The target was NrdH-redoxin from Actinomycetes.

Target sequence: MSEEHEGVVMYWRPGCVFCMNLRLSLLFTRLRYTKRNIWRDKDAAAFVRSVADGNETVPTVTVAGHAMVNPSKRQLLDAVREYAPHLL

Starting minibinder sequence: QSEFDRVLERVLTFELPIEGVFYAFRNLGDYAHRFLRVFRRIISEHPELARIWEEAKRRNGEFEDPYEEFMIAAYVLIHFGKYDILREIFRALQ

Predicted structure:
């Protein structure tokens, strides 16, 4: 599980309230994920635009390559159960 | 203390905008720094809280800015039931 498309990746930016709330809700869970700051990572920003109708909408989360725009904690964990259950 | 309790409820339910609600209790542009100064003093006096804080920092990684550090510090106090400490900090900033 060394590839980002095999795990969980959160695309975020500084000052994003929804991003901070999602990160806080996961802080003390067992779920491990990689964060990509779209303000510092142009490839990450381009990816978000490709799945969010051309917008840089964050948080955007991928689970084993399956993208979700602005998911809840529940939606994120449901996707993990479906696409990458070994991460729970 | 009804405003504190209302703020706490909104943080616990992840209602937005959280930073807007916190900033309603300050008229100075350095609220995060003021909070963190008091917070750091309190954790230096409470070894159990200091250990909890070090674990939170380890899980989060580096802070992007003082606002992020402030939000995580407040969340840690809430998550571990340290409401009296959080209330004391907010009172000291009033």
């Amino acid at each position: 599980m060394s590839e980002e498309h095999e795990g969980v990746v959160m695309y975020w930016r500084p000052g994003c309230v929804f991003c901070m709330n999602l990160r806080l809700s996961l802080l003390f869970t067992r779920l491990r994920y990689t964060k990509r700051n779209i303000w510092r990572d142009k490839d990450a920003a381009a990816f978000v635009r490709s799945v969010a109708d051309g917008n840089e909408t964050v948080p955007t989360v991928t689970v084993a390559g399956h993208a979700m725009v602005n998911p809840s904690k529940r939606q994120l964990l449901d996707a993990v159960r479906e696409y990458a259950p070994h991460l729970l | 203390q009804s405003e504190f309790d209302r703020v706490l409820e909104r943080v616990l339910t992840f209602e937005l905008p959280i930073e807007g609600v916190f900033y309603a209790f300050r008229n100075l542009g350095d609220y995060a720094h003021r909070f963190l100064r008091v917070f750091r003093r309190i954790i230096s006096e409470h070894p159990e809280l200091a250990r909890i804080w070090e674990e939170a920092k380890r899980r989060n990684g580096e802070f992007e800015d003082p606002y992020e550090e402030f939000m995580i510090a407040a969340y840690v106090l809430i998550h571990f039931g340290k409401y009296d400490i959080l209330r004391e900090i907010f009172r000291a900033l009033q």

All structures and outcomes described here were predicted by computer, and none was measured in an assay.

## Mutant 1: I18L

I18L changed the branching of Ile18, a residue in binder helix 2 with no consistent target contact. When it was introduced into the starting design, predicted binding held steady. Leu18 only grazed the target's Asn21 and Leu24, probably too lightly to matter. The start remained the running best.

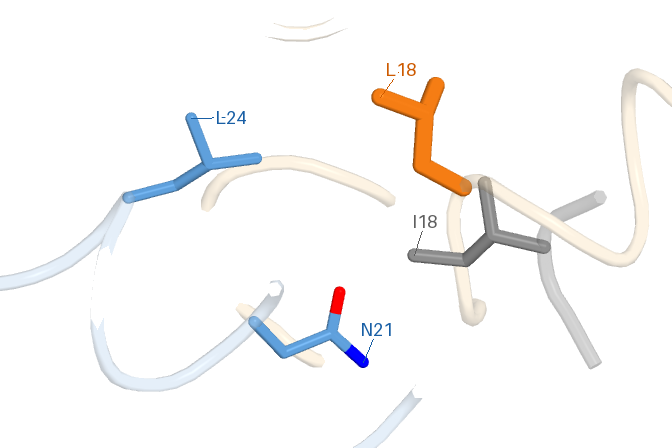
I18L with target Asn21 and Leu24, showing the old side chain in gray, the new one in orange and target residues in blue. In every panel, a dashed line is a polar contact in that particular model; only those that persist from model to model count as bonds in the text.

## Mutant 2: R59V

R59V replaced Arg59 of binder helix 4, which hydrogen-bonded to the target backbone at Leu27 and Thr29 and lay against Leu27 and Phe28. Placed in the running best, the edit appeared unfavorable to predicted binding. The complex could not be modelled reliably, but a short, nonpolar valine side chain cannot supply those hydrogen bonds, which may explain the loss.

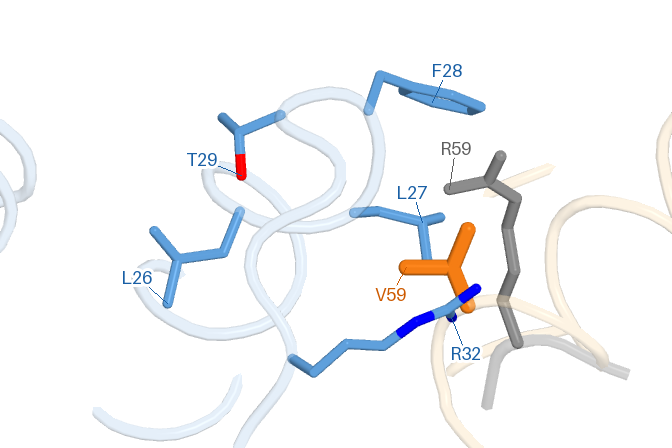
R59V with target Leu26, Leu27, Phe28, Thr29 and Arg32.

## Mutant 3: A56I+I72V+H79L+F80M

Three of these edits surrounded the target's Phe28, which touched Ala56 of binder helix 4 and His79 and Phe80 of helix 5. The fourth shortened Ile72, which met target Leu24. With this variant, the binder was predicted to bind far more loosely. No dependable binding mode emerged. Adding bulk on one side of Phe28 while removing two rings may have spoiled its pocket, although no single edit could be blamed.

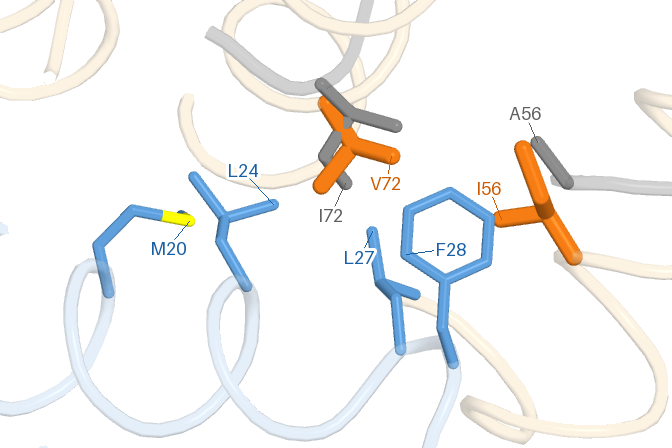
I72V and A56I with target Met20, Leu24, Leu27 and Phe28.

## Mutant 4: F14G+R59V+Y75I+F80G

Besides Arg59 and Phe80, this mutant altered the binder's Phe14, a loop residue without lasting target contact, and Tyr75 in helix 5. Tyr75 rested on target Leu24, Leu27 and Phe28 and hydrogen-bonded to the Leu24 backbone. The edits rendered the binder far less potent in predicted binding. Its placement became uncertain, plausibly because backbone hydrogen bonds and aromatic packing were removed together.

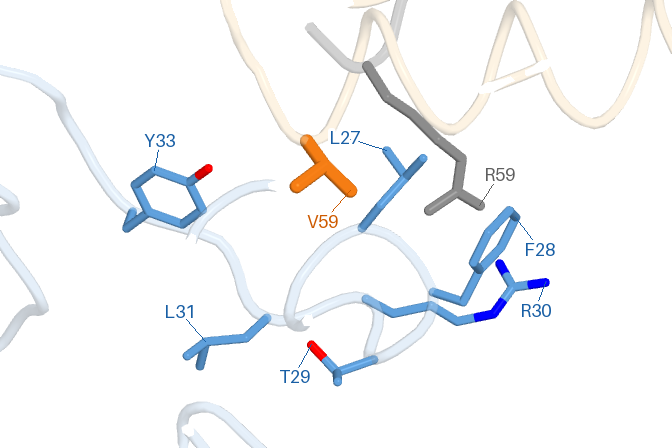
R59V with target Leu27, Phe28, Thr29 and nearby residues.

## Mutant 5: H79E

H79E put an acid in binder helix 5, where the His79 ring had leaned on target Phe28. The outcome was a large loss of predicted binding. There was no trustworthy structure to inspect, but a carboxylate is costly to withdraw from water and was probably a poor neighbor for the nonpolar phenyl ring.

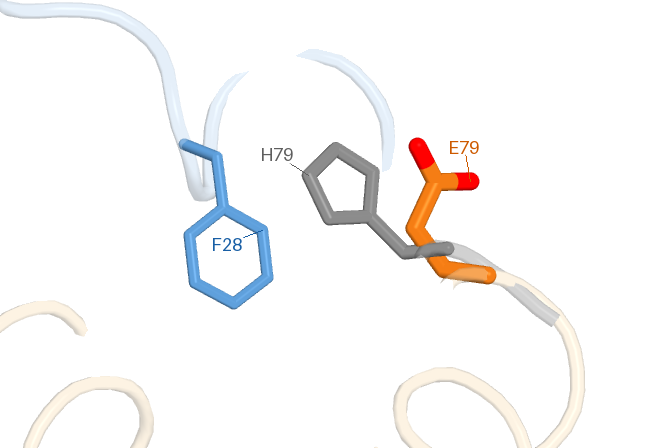
H79E with target Phe28.

## Mutant 6: F14Q+E15T+A56F+Y75L

The binder's loop residues Phe14 and Glu15 had no regular target partners, whereas Ala56 and Tyr75 both bordered target Phe28. The predicted binding outlook for changing all four was negative. The new contacts could not be established. Phenylalanine may have crowded the space at position 56, and leucine lacked the tyrosine hydroxyl, but these effects were not separated.

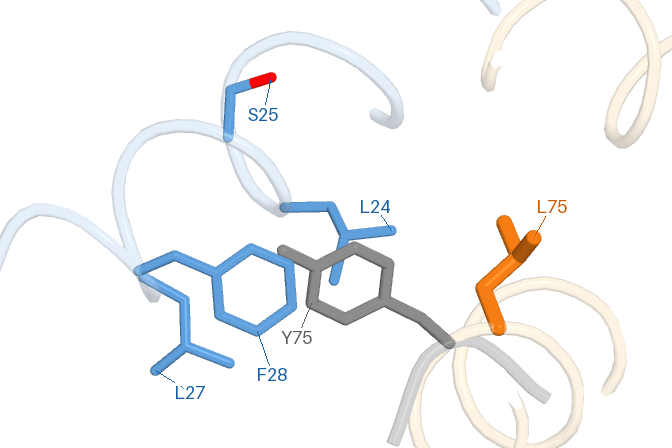
Y75L with target Leu24, Ser25, Leu27 and Phe28.

## Mutant 7: F14V

F14V changed only the binder's Phe14, which had no stable hold on the target. When it was introduced into the running best, computed binding stayed about level. The binder shifted on the target, yet Val14 found no lasting partner either, suggesting that the ring had contributed little.

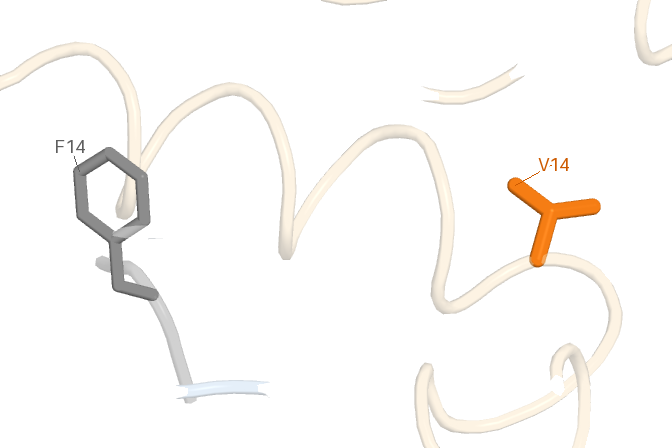
F14V, with the old binder overlaid on the new pose and no target residue near enough to draw.

## Mutant 8: N60D

N60D exchanged an amide for a carboxylate in the loop after binder helix 4. Asn60 had hydrogen-bonded to target Arg23 and, through its backbone, to Lys35. In the running best, this edit appeared favorable to predicted binding.

Asp60 formed salt bridges with both target residues, and the binder's Glu62 gained a salt bridge to Lys35 and a backbone hydrogen bond to Arg23. Because aspartate and asparagine are nearly the same size, the likely cause was the negative charge facing two basic side chains. This mutant became the running best.

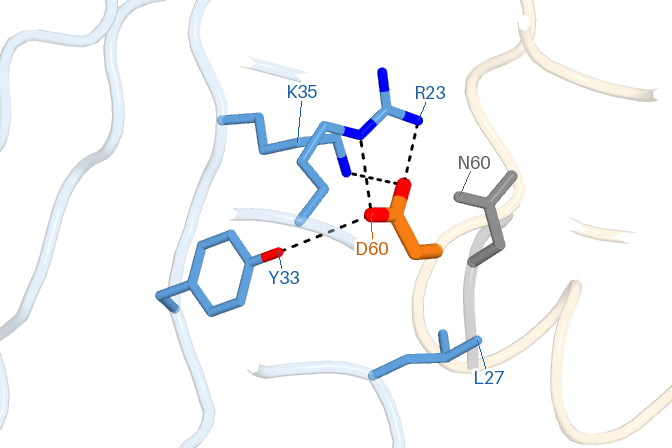
N60D with target Arg23, Leu27, Tyr33 and Lys35.

## Mutant 9: I18T

I18T placed a small polar side chain in binder helix 2, where Ile18 still made no consistent contact. With this variant, the binder was predicted to bind about as before. Thr18 touched target Met20, Asn21 and Leu24 and hydrogen-bonded to Asn21, while binder Met71 lost contact with Leu24. The new bonds may merely have replaced bonds to water. The edit was not kept.

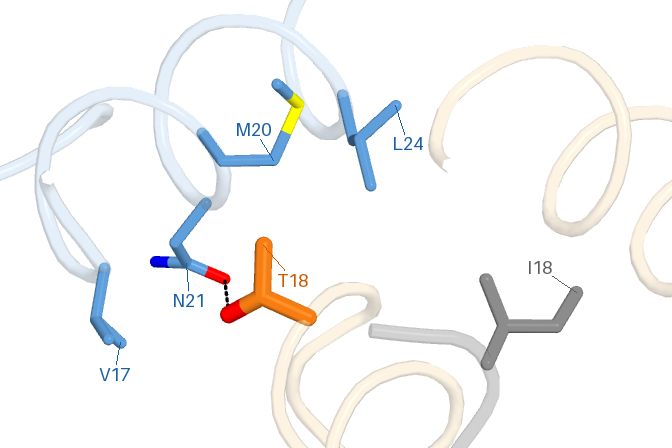
I18T with target Val17, Met20, Asn21 and Leu24, the old binder overlaid on the new pose.

## Mutant 10: E19D+D60N+F63P+E68N

Three of the replaced binder residues lay by target Arg23: Asp60 and Glu68 formed salt bridges with it, and Phe63 brushed it. Glu68, in helix 5, also touched target Met20 and hydrogen-bonded to the Gly15 backbone, while binder Glu19 had no regular partner. The edits rendered the binder far less potent in modelled binding. No reliable complex was obtained. Neutralizing two acids beside Arg23 was a likely contributor, and proline may also have distorted the loop.

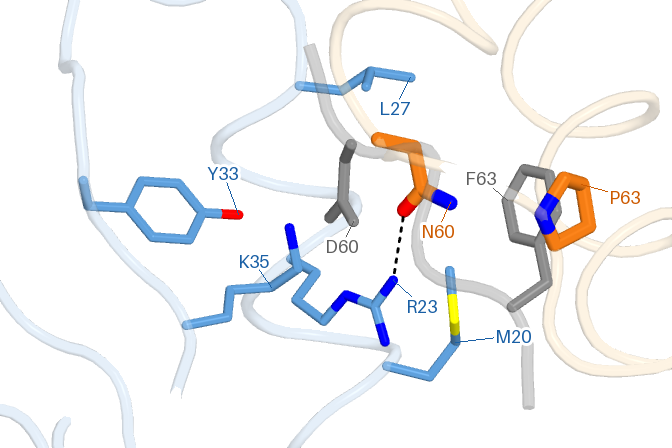
D60N and F63P with target Met20, Arg23, Leu27, Tyr33 and Lys35.

## Mutant 11: E19Q+A56E+E62L+Y75I

Along with Glu19, these edits replaced the binder's Ala56 and Tyr75, both beside target Phe28, and its loop residue Glu62, which engaged target Trp12, Arg23 and Lys35. The outcome was a steep fall in predicted binding.

Ile75 still touched target Leu24 but lacked tyrosine's hydrogen bond and its reach to Leu27 and Phe28. Binder Arg59 also let go of those two residues, and Leu62 could not form a salt bridge. New contacts, including Gln19 against target Asn21 and a hydrogen bond from Glu56 to the Phe28 backbone, apparently did not compensate.

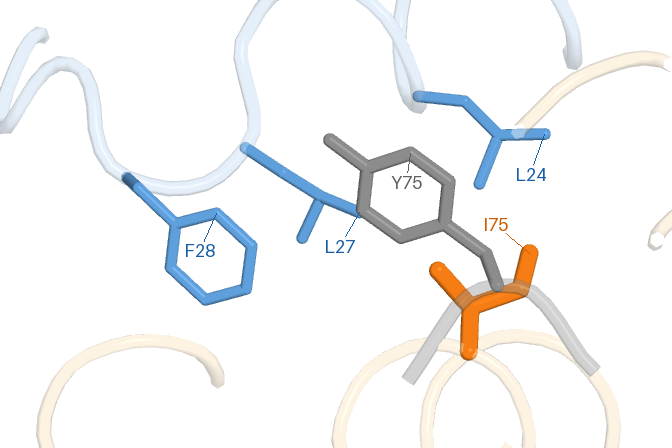
Y75I with target Leu24, Leu27 and Phe28.

## Mutant 12: F22T+R59W+H79I+F80W

The binder's Arg59, His79 and Phe80 all pressed against target Phe28, while Phe22 in helix 2 had no settled contact. The computed binding outlook for replacing them together was strongly negative. The binder could not be placed with confidence. Two bulky tryptophans may have overfilled the pocket, although losing the arginine or histidine could also have been responsible.

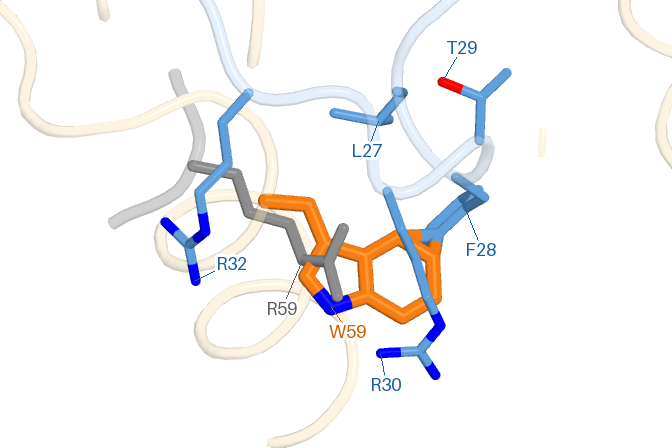
R59W with target Leu27, Phe28, Thr29, Arg30 and Arg32.

## Mutant 13: R59E

R59E reversed the charge of binder Arg59, which bonded to the target backbone at Leu27 and Thr29 but also sat near the positive charge of target Arg32. When it was introduced into the running best, predicted binding declined sharply. No dependable structure resulted. Together with R59V, this suggested that arginine's reach and hydrogen-bond donors outweighed any repulsion, since glutamate cannot donate to backbone carbonyls.

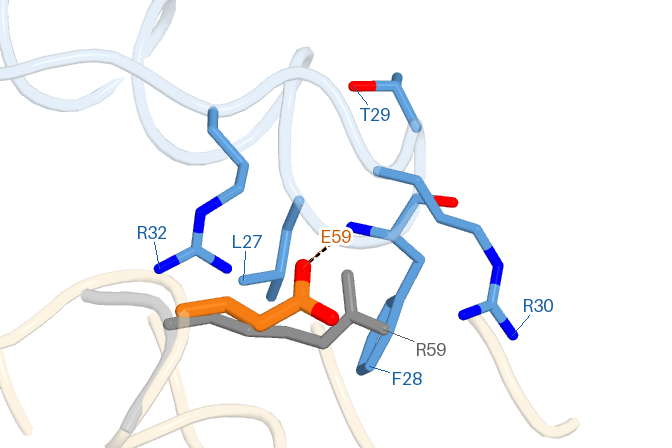
R59E with target Leu27, Phe28, Thr29, Arg30 and Arg32.

## Mutant 14: E3L+I18T+A24I+I72V

Of these binder positions, only Ile72 consistently touched the target, at Met20 and Leu24. Glu3 lay in helix 1, and Ile18 and Ala24 in helix 2. Placed in the running best, the combination appeared highly favorable to predicted binding, and all four edits were carried forward.

Thr18 met target Met20 and hydrogen-bonded to Asn21, Val72 retained Leu24, and binder Pro17 settled against target Leu24 and Ser25. Binder Glu62 lost its links to Arg23 and Lys35, and the new Leu3 and Ile24 made no lasting target contact. Since I18T alone had been neutral, the gain required at least one other edit. Repacking within the binder may have seated helix 2 better, but the contacts did not establish this.

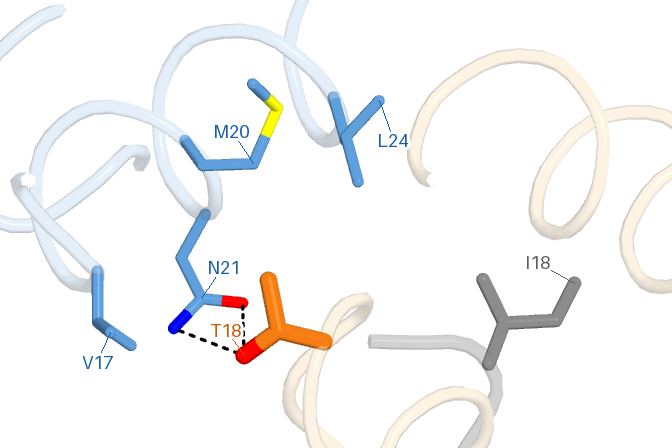
I18T with target Val17, Met20, Asn21 and Leu24, the old binder superimposed on the new pose.

## Mutant 15: D30N

D30N removed the charge of Asp30, a binder loop residue with no regular target partner. Once this variant was adopted, the binder was predicted to bind more tightly, and it became the running best.

Asn30 did not engage the target either. Elsewhere, binder Val21 gained contact with target Leu24, and Phe22 with Met20 and Asn21, while Pro17 left Leu24 and Ser25 and Thr18 left Met20. An indirect adjustment of helix 2 was possible, but no contact at the edited site explained the gain.

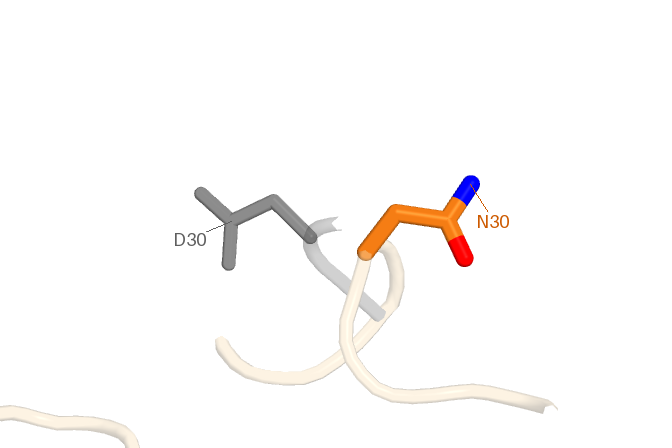
D30N, with no target residue near enough to draw.

## Mutant 16: D60L

D60L put a nonpolar side chain in place of binder Asp60, which formed salt bridges with target Arg23 and Lys35. The edit rendered the binder far less potent in predicted binding. Leu60 lay against target Arg23 and Leu27, and its backbone hydrogen-bonded to Arg23 and Lys35, but the salt bridges were gone. Binder Ala56 and Arg59 also lost contact with target Phe28, as did Val21 with Leu24. Both asparagine and leucine thus fell short of aspartate, pointing to charge as the useful property.

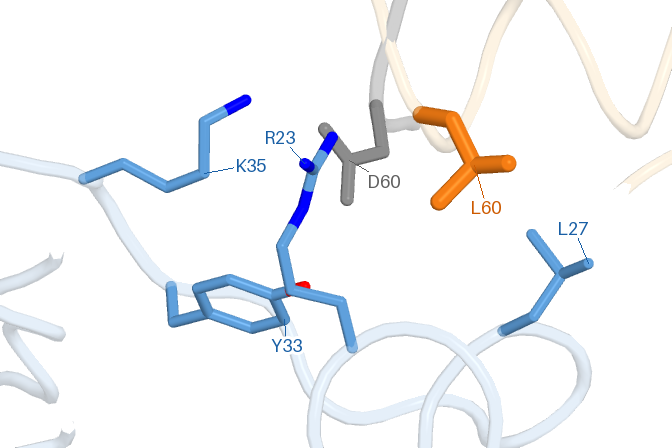
D60L with target Arg23, Leu27, Tyr33 and Lys35.

## The design and its lessons

The best design overall was mutant 15, which carried E3L+I18T+A24I+D30N+N60D+I72V and was predicted to bind far better than the start.

Final sequence: QSLFDRVLERVLTFELPTEGVFYIFRNLGNYAHRFLRVFRRIISEHPELARIWEEAKRRDGEFEDPYEEFMVAAYVLIHFGKYDILREIFRALQ

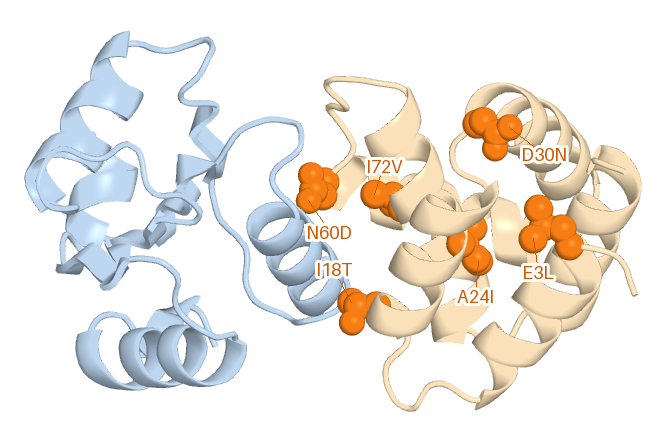
The final complex, with the target in pale blue, the binder in pale orange and side chains that differ from the start as orange spheres.

The predictions favored a binder that enclosed the target's Phe28 with a small Ala56, a nonpolar Val76 and the rings of Tyr75, His79 and Phe80, while Arg59 and Tyr75 hydrogen-bonded to the adjacent target backbone. Single edits supported Arg59 and His79, whereas the case for the others rested on contacts or combined edits.

They also favored acids opposite the target's basic residues: binder Asp60, the best supported, against Arg23 and Lys35, Glu68 against Arg23, and Glu64 against Arg40. Uncharged, mostly nonpolar binder side chains (Thr18, Val21, Phe22 and Met71) covered the target helix around Met20 and Leu24, and binder positions 14 and 18 tolerated the single edits tried.

The changes to avoid, on these predictions, were removing the negative charge at binder position 60, giving up the long hydrogen-bond donor at 59, placing an acid at 79, and reshaping several walls of the pocket for target Phe28 at once.